# Minibinder mutations against a DUF177 domain-containing protein

The target is a DUF177 domain-containing protein from a Bacteroidales bacterium.

Target sequence: MKDKRFNIPIATLSEGGHHYDFHLDRSFFEELEREEILDSDIDATVDINRRGDHYEILFRTEGEITVECHRCLDPLKLPVEAEYDIKVTYGEDYDDSKDGLLIIPDESRDLDVAPILADTVQLTIPMRAVHPEGECNPEMEARISE

Starting binder: QRYRAFAVRFEEIDGRLYLVRYLRGNRDGITQKFDVSDPEEIALFYESPAYEASNVSREEIEARAAR

The two are predicted to dock like this:
């Protein structure tokens, strides 16, 4: 992520809790190449609890995104409200093979939280994202059903 | 870093085989299900970020769908 605000310098954090606020807009998802998201107005928080070389990180995202309706192809606005947490610790090499645990190299200075924040938003999108019945563009709906 | 908040697995639910997308760290937190025997649902899976991030091959999916 080119926006360095999303790279939290976790190595410098004191013991205990730390709180970060972010806003996720269209350019955030464009930079991450998350093309499914056409527009975004999301407030996000990251809360980090450091205990020695262990971090417990809670992600929250809330707001609204715009995606393409799978039925009529016009813009569809979806509400977002999500939480996600992980544990991060130091080790010899990067390892994300253990469920819910991220191991980063001992020399790591920061953690890029942008991909995880983006995932918390994208995970709220239904498999078939469509407008409520009767709210699709009539012209497009008629063509698709032909 | 390349950490993703989700992963994919095969799971049999009520006698039907699915590909399930679930939250890493909460394997019971299923966010999407794709019926392996339903061509329309599998097409959606192939176009989804879940397939891009998974280690599941088309060959394995096709083999299980044929059963």
């Amino acid at each position: 992520m080119k926006d360095k605000r999303f790279n939290i310098p976790i190595a410098t954090l004191s013991e205990g809790g730390h709180h970060y606020d972010f806003h996720l807009d269209r350019s955030f998802f464009e930079e991450l190449e998350r093309e499914e998201i056409l527009d975004s107005d999301i407030d996000a928080t990251v809360d980090i609890n450091r205990r020695g070389d262990h971090y417990e990180i809670l992600f929250r995202t809330e707001g609204e995104i715009t995606v393409e309706c799978h039925r009529c192809l016009d813009p569809l606005k979806l509400p977002v409200e999500a939480e996600y947490d992980i544990k991060v610790t130091y080790g010899e090499d990067y390892d994300d093979s253990k469920d819910g645990l991220l191991i980063i190299p001992d020399e790591s200075r920061d953690l890029d939280v942008a991909p995880i924040l983006a995932d918390t938003v994208q995970l709220t999108i239904p498999m078939r994202a469509v407008h409520p019945e009767g709210e699709c563009n009539p012209e497009m709906e008629a063509r698709i059903s032909e | 870093q390349r950490y993703r908040a989700f992963a994919v697995r095969f799971e049999e639910i009520d006698g039907r085989l699915y590909l399930v997308r679930y939250l890493r760290g909460n394997r019971d937190g299923i966010t999407q299900k794709f019926d392996v025997s339903d061509p329309e649902e599998i097409a959606l899976f192939y176009e989804s970020p879940a397939y891009e991030a998974s280690n599941v091959s088309r060959e394995e999916i096709e083999a299980r769908a044929a059963r």

Every structure and every effect on binding described here comes from computer prediction, and none from measurement.

## 1. F34→Y

Q: Binder F34, on the third strand, packs against target M127. What does adding a hydroxyl with F34→Y do?

A: Predicted binding is improved, and Y34 is carried forward. Tyrosine keeps the contact with M127, as aromatic rings generally suit methionine. No new interaction appears to explain the gain.

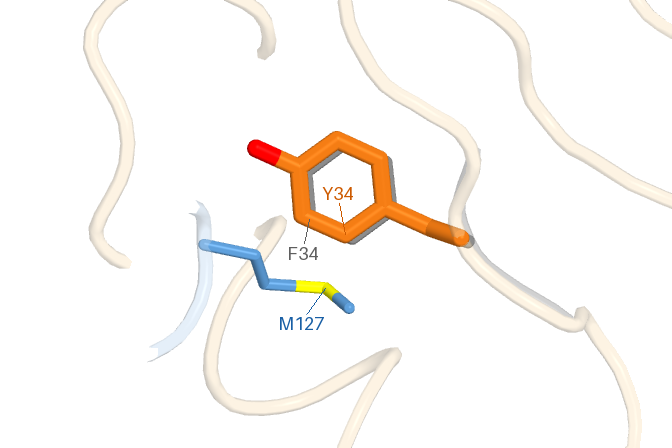
F34→Y beside target M127, with the old side chain gray, the new one orange and target residues blue. In every panel, a dashed line is a polar contact in that particular model; the text follows the consensus of the predictions, so the two can differ.

## 2. Q1→M, A50→Y and E52→A

Q: Binder Q1 hydrogen-bonds to the backbone of target D112, while A50 and E52, in the second helix, have no steady target contact. How does a mutant with Q1→M, A50→Y and E52→A fare?

A: It comes out ahead in the prediction, and all three mutations stay. Y50 reaches far enough to hydrogen-bond to the backbone of target Q122, while M1 and A52 make no lasting contact. Binder E41 gains packing on target R128, and binder R4 loses packing on target D119. The new bond may help, but no mutation is isolated.

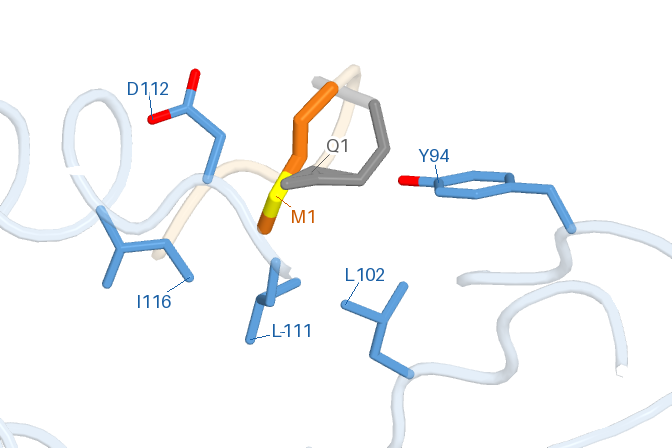
Q1→M with target Y94, L102, L111, D112 and I116.

## 3. E41→L

Q: In the binder's first helix, E41 lies against target M127 and R128 and forms a salt bridge with R128. What follows from E41→L?

A: Predicted affinity is much lower, and the model cannot place the binder reliably. Leucine could cover methionine but cannot pair with arginine, so the negative charge probably matters.

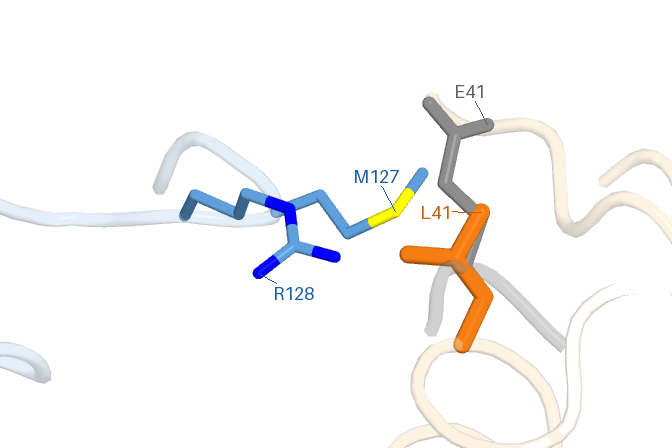
E41→L near target M127 and R128.

## 4. M1→F and R2→E

Q: At the binder's N-terminus, M1 has no stable partner and R2 only grazes target Y94 and D96. What happens with M1→F and R2→E?

A: The predicted effect is negative. F1 packs on target Y94, E2 forms a salt bridge with target R34 and rests on P115, and binder R4 regains packing on target D119. These favorable-looking contacts do not explain the loss.

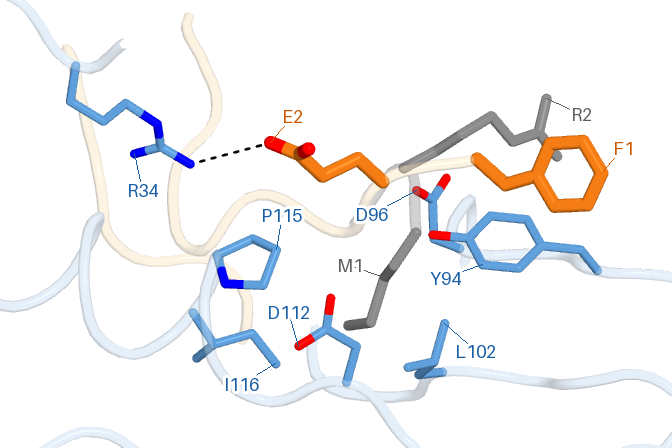
M1→F and R2→E with target R34, Y94, D96 and P115.

## 5. R21→E and L23→W

Q: On the binder's second strand, R21 packs on target L123 and hydrogen-bonds to its backbone, and L23 rests on target Y84. How do R21→E and L23→W affect binding?

A: This mutant is predicted to bind far more weakly, with no dependable binding arrangement. Glutamate may be unwelcome near a backbone carbonyl, or tryptophan may be too bulky. Either could be responsible.

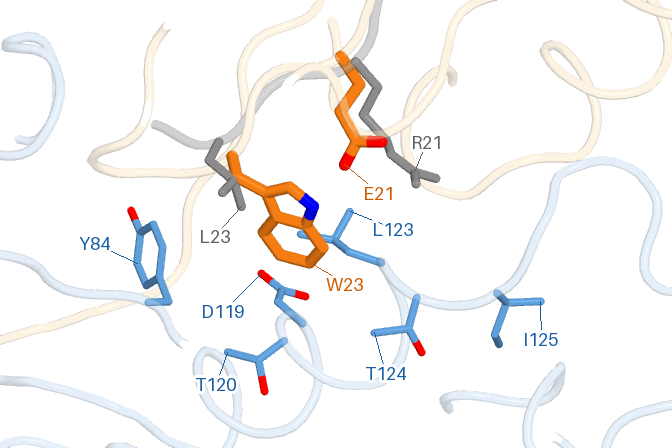
R21→E and L23→W, overlaid on the earlier pose, with target Y84, D119, T120 and L123.

## 6. R4→E and R27→H

Q: Binder loop residue R4 forms a salt bridge with target D119 but also sits near the positive target R34. Binder R27, in another loop, just brushes target D99. What comes of R4→E with R27→H?

A: Predicted binding is sharply reduced, and the binder's position becomes uncertain. Charge reversal could relieve repulsion from R34 while creating it with D119. The salt bridge may be the more valuable interaction, though H27 could also contribute.

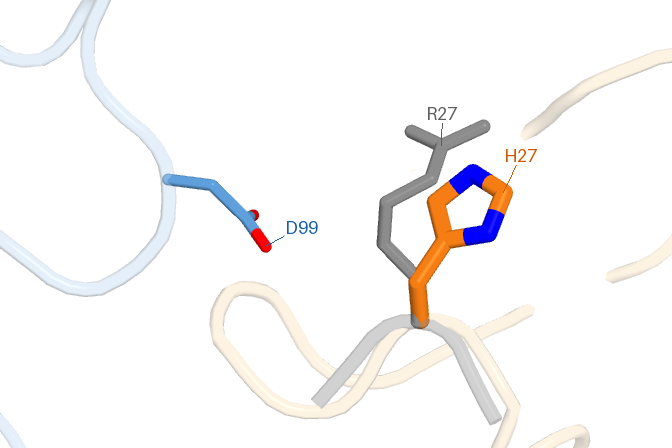
R27→H, overlaid on the earlier pose, beside target D99.

## 7. R21→M and N26→S

Q: Binder R21 contacts both the side chain and backbone of target L123, and binder loop residue N26 lightly touches target D99. Where do R21→M and N26→S leave the design?

A: It comes out far behind in the prediction. M21 hardly reaches L123, and S26 has no steady partner. Binder L23 and I30 gain packing on L123, but binder F6, Q32 and E41 lose theirs on target L123, M127 and R128, respectively. This wider rearrangement may be the cost, and neither mutation can be singled out.

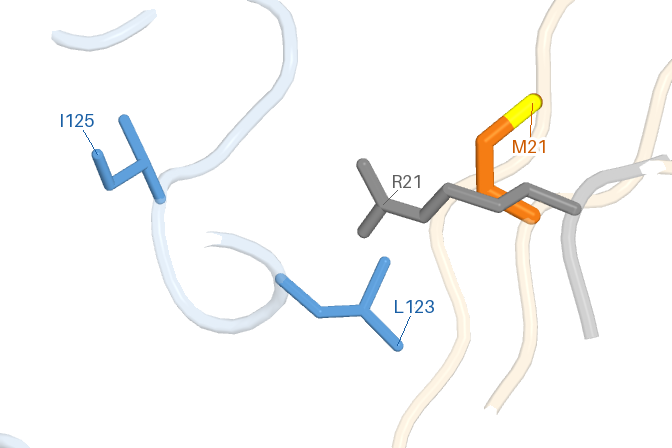
R21→M with target L123 and I125.

## 8. A5→R

Q: Binder loop residue A5 tucks against target Y84 and D119, hydrogen-bonding to D119 through its backbone. What is the effect of A5→R?

A: The predicted effect is strongly negative, and no trustworthy complex emerges. With the rest of the binder as it stands, a long, charged side chain may be hard to accommodate.

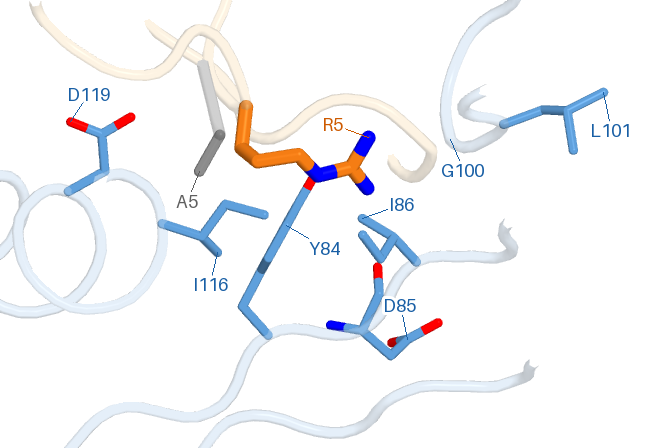
A5→R, overlaid on the earlier pose, with target Y84, I86, I116 and D119.

## 9. Y3→R

Q: Y3, in the binder's N-terminal loop, packs among target Y84, I86, D96, L102 and I116. It hydrogen-bonds to Y84 and, through its backbone, to target Y94. What does Y3→R do?

A: Predicted affinity is far lower, and the model finds no convincing placement. Charged, flexible arginine is probably a poor substitute for a ring in this largely hydrophobic site.

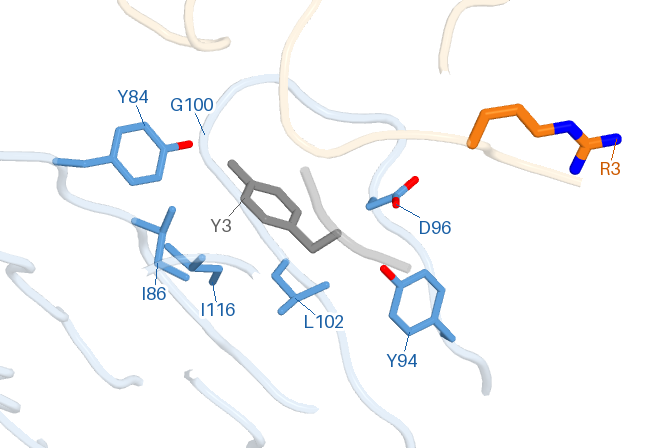
Y3→R, overlaid on the earlier pose, among target Y84, I86, Y94, L102 and I116.

## 10. Q32→L

Q: Binder Q32, on the third strand, lies against target M127. How does the nonpolar replacement Q32→L compare?

A: Predicted binding is reduced. L32 still packs on M127, and binder R2, Y3 and R24 gain contacts. However, binder G25 loses its backbone hydrogen bond to target D99, and binder E41 its packing on target R128. Glutamine may suit this spot because it can bond to nearby target backbone, as it does with I125 in the starting design.

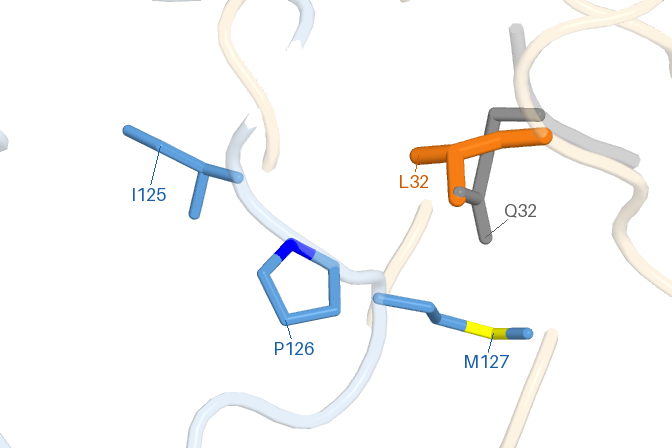
Q32→L beside target I125, P126 and M127.

## 11. M1→F and A5→L

Q: Binder M1 has no steady contact, and A5 sits against target Y84 and D119. What results from M1→F with A5→L?

A: The mutant is predicted to bind much more weakly. F1 packs on target Y94 and P105, while L5 adds target I116, T120 and L123 to alanine's contacts. Yet binder Y3 loses its packing and hydrogen bond with Y84, and binder R24 its backbone bond to Y84. Leucine may displace its neighbors without making up for them, though F1 also appears in an earlier unfavorable mutant.

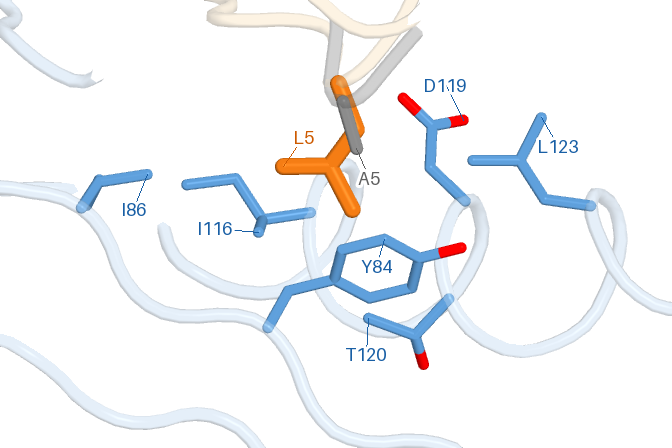
A5→L with target Y84, I116, D119, T120 and L123.

## 12. Y3→L and E41→K

Q: Binder Y3 fills the site around target Y84, L102 and I116, while binder E41 pairs with target R128. What about Y3→L with E41→K?

A: Predicted binding is greatly reduced, with no reliable docking position. Leucine lacks tyrosine's ring and hydroxyl, and lysine should repel R128. Both are plausible causes, consistent with the earlier single mutations at these positions.

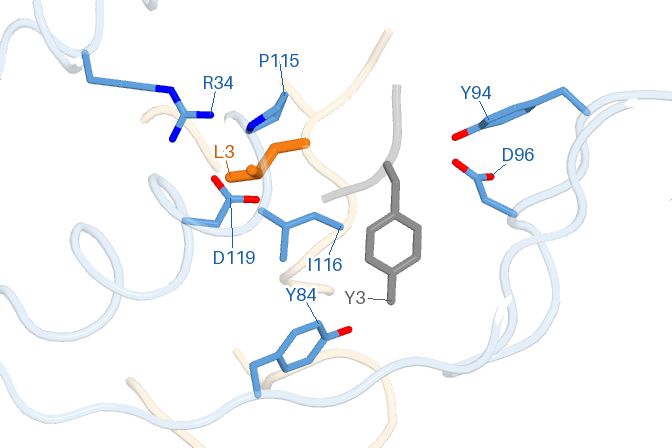
Y3→L, overlaid on the earlier pose, with target Y84, Y94, D96 and I116.

## 13. R24→T

Q: Binder loop residue R24 hydrogen-bonds through its backbone to target Y84. Its side chain packs on target D96 and bonds to that residue's backbone. How does R24→T fare?

A: It falls far behind in the prediction, and how it would bind is unclear. Short, branched threonine may disturb the loop, and it removes a positive charge near the acidic target D96 and D99.

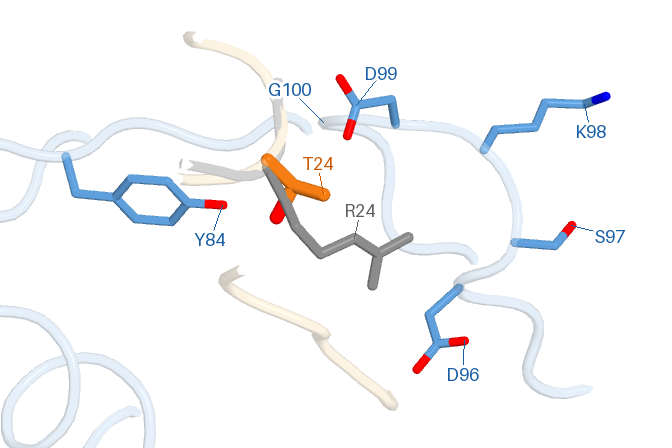
R24→T, overlaid on the earlier pose, with target Y84, D96 and D99.

## 14. A5→R and R21→A

Q: Binder A5 contacts target Y84 and D119, and binder R21 packs on and hydrogen-bonds to target L123. What happens when A5→R is combined with R21→A?

A: Predicted affinity is higher, and this becomes the best design so far. The binder shifts. R5 hydrogen-bonds to Y84, packs on Y84 and target I116, and keeps the backbone bond to D119, while A21 scarcely meets L123. Binder Y3 leaves target Y84 and I86 and gains packing on Y94, L111 and D112.

Because A5→R alone is strongly unfavorable, its effect depends on position 21. Removing that arginine may free space or ease charge repulsion. R21→A is not tested alone.

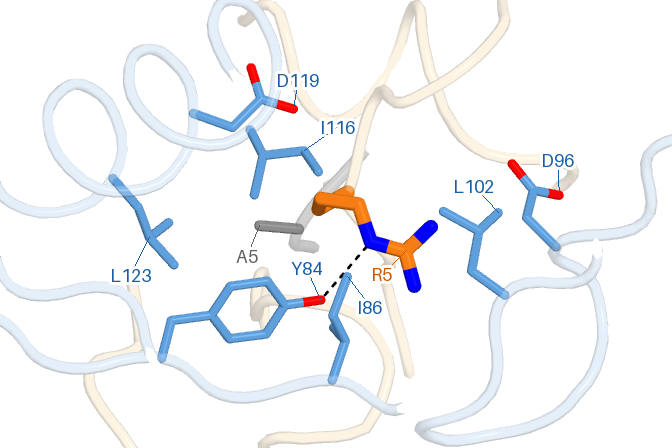
A5→R with target Y84, I116, D119 and L123.

## 15. R24→M

Q: In the shifted arrangement, binder R24's only steady contact is its backbone hydrogen bond to target Y84. What does R24→M do?

A: The predicted effect is large and negative. M24 keeps the bond, and binder R4 loses packing on target D119, which hardly explains so big a drop. Since threonine also fares badly, arginine's charge may matter near the acidic target loop.

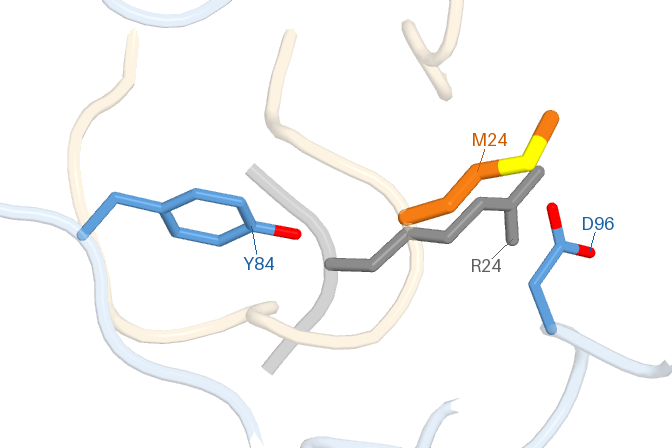
R24→M with target Y84 and D96.

## 16. F6→Y, L44→A and Y50→G

Q: Binder F6, on the first strand, packs on target D119 and Q122. In the binder's helices, L44 touches target M127, while Y50 packs on target L123 and bonds to the backbone of Q122. What follows from F6→Y, L44→A and Y50→G?

A: The mutant is predicted to bind far more weakly, and its placement is uncertain. Alanine and glycine strip away contacting side chains, and glycine may loosen the helix. Their effects cannot be separated from that of Y6.

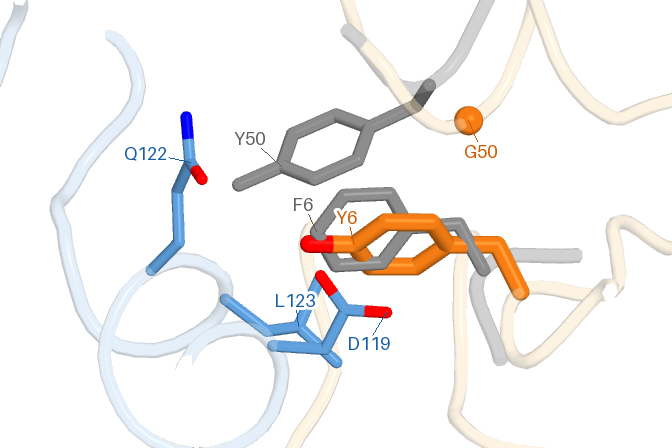
F6→Y and Y50→G, overlaid on the earlier pose, with target D119, Q122 and L123.

## What the predictions favor

The best design overall is mutant 14, which carries Q1→M, A5→R, R21→A, F34→Y, A50→Y and E52→A. Its modelled interface is confident, and its predicted affinity is much higher than the starting binder's.

Final binder: MRYRRFAVRFEEIDGRLYLVAYLRGNRDGITQKYDVSDPEEIALFYESPYYAASNVSREEIEARAAR

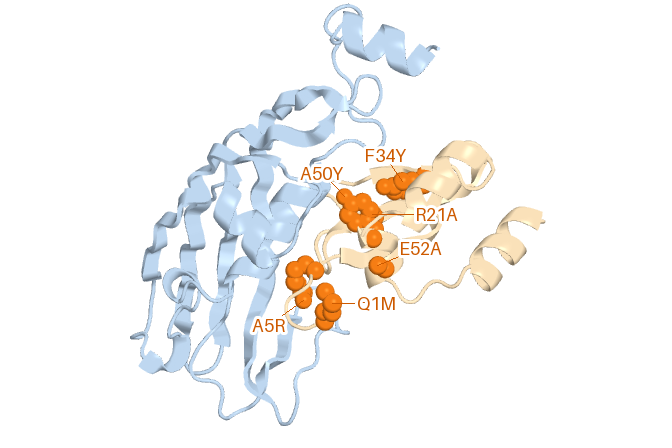
The final complex, with the target pale blue, the binder pale orange and side chains that differ from the start as orange spheres.

Around target Y84, Y94 and D119, the predictions favor binder tyrosine at position 3 and arginines at 4 and 24, although position 4 is only changed alongside another mutation. Arginine at 5 is favored when paired with alanine at 21.

Binder F6, L23, I30 and Y50 cover the target helix from D119 to T124 with hydrophobic side chains, though their individual contributions are untested. Along the following target loop, the predictions favor binder Q32 for backbone hydrogen bonds, Y34 and L44 against M127, and acidic E41, joined by E40, facing R128.

The predictions argue against removing the charge at binder position 24 or 41, replacing Y3 or Q32 with the side chains tried here, or enlarging position 5 while R21 remains. Extra contacts alone are a poor guide, since mutants that gain them can still have lower predicted affinity.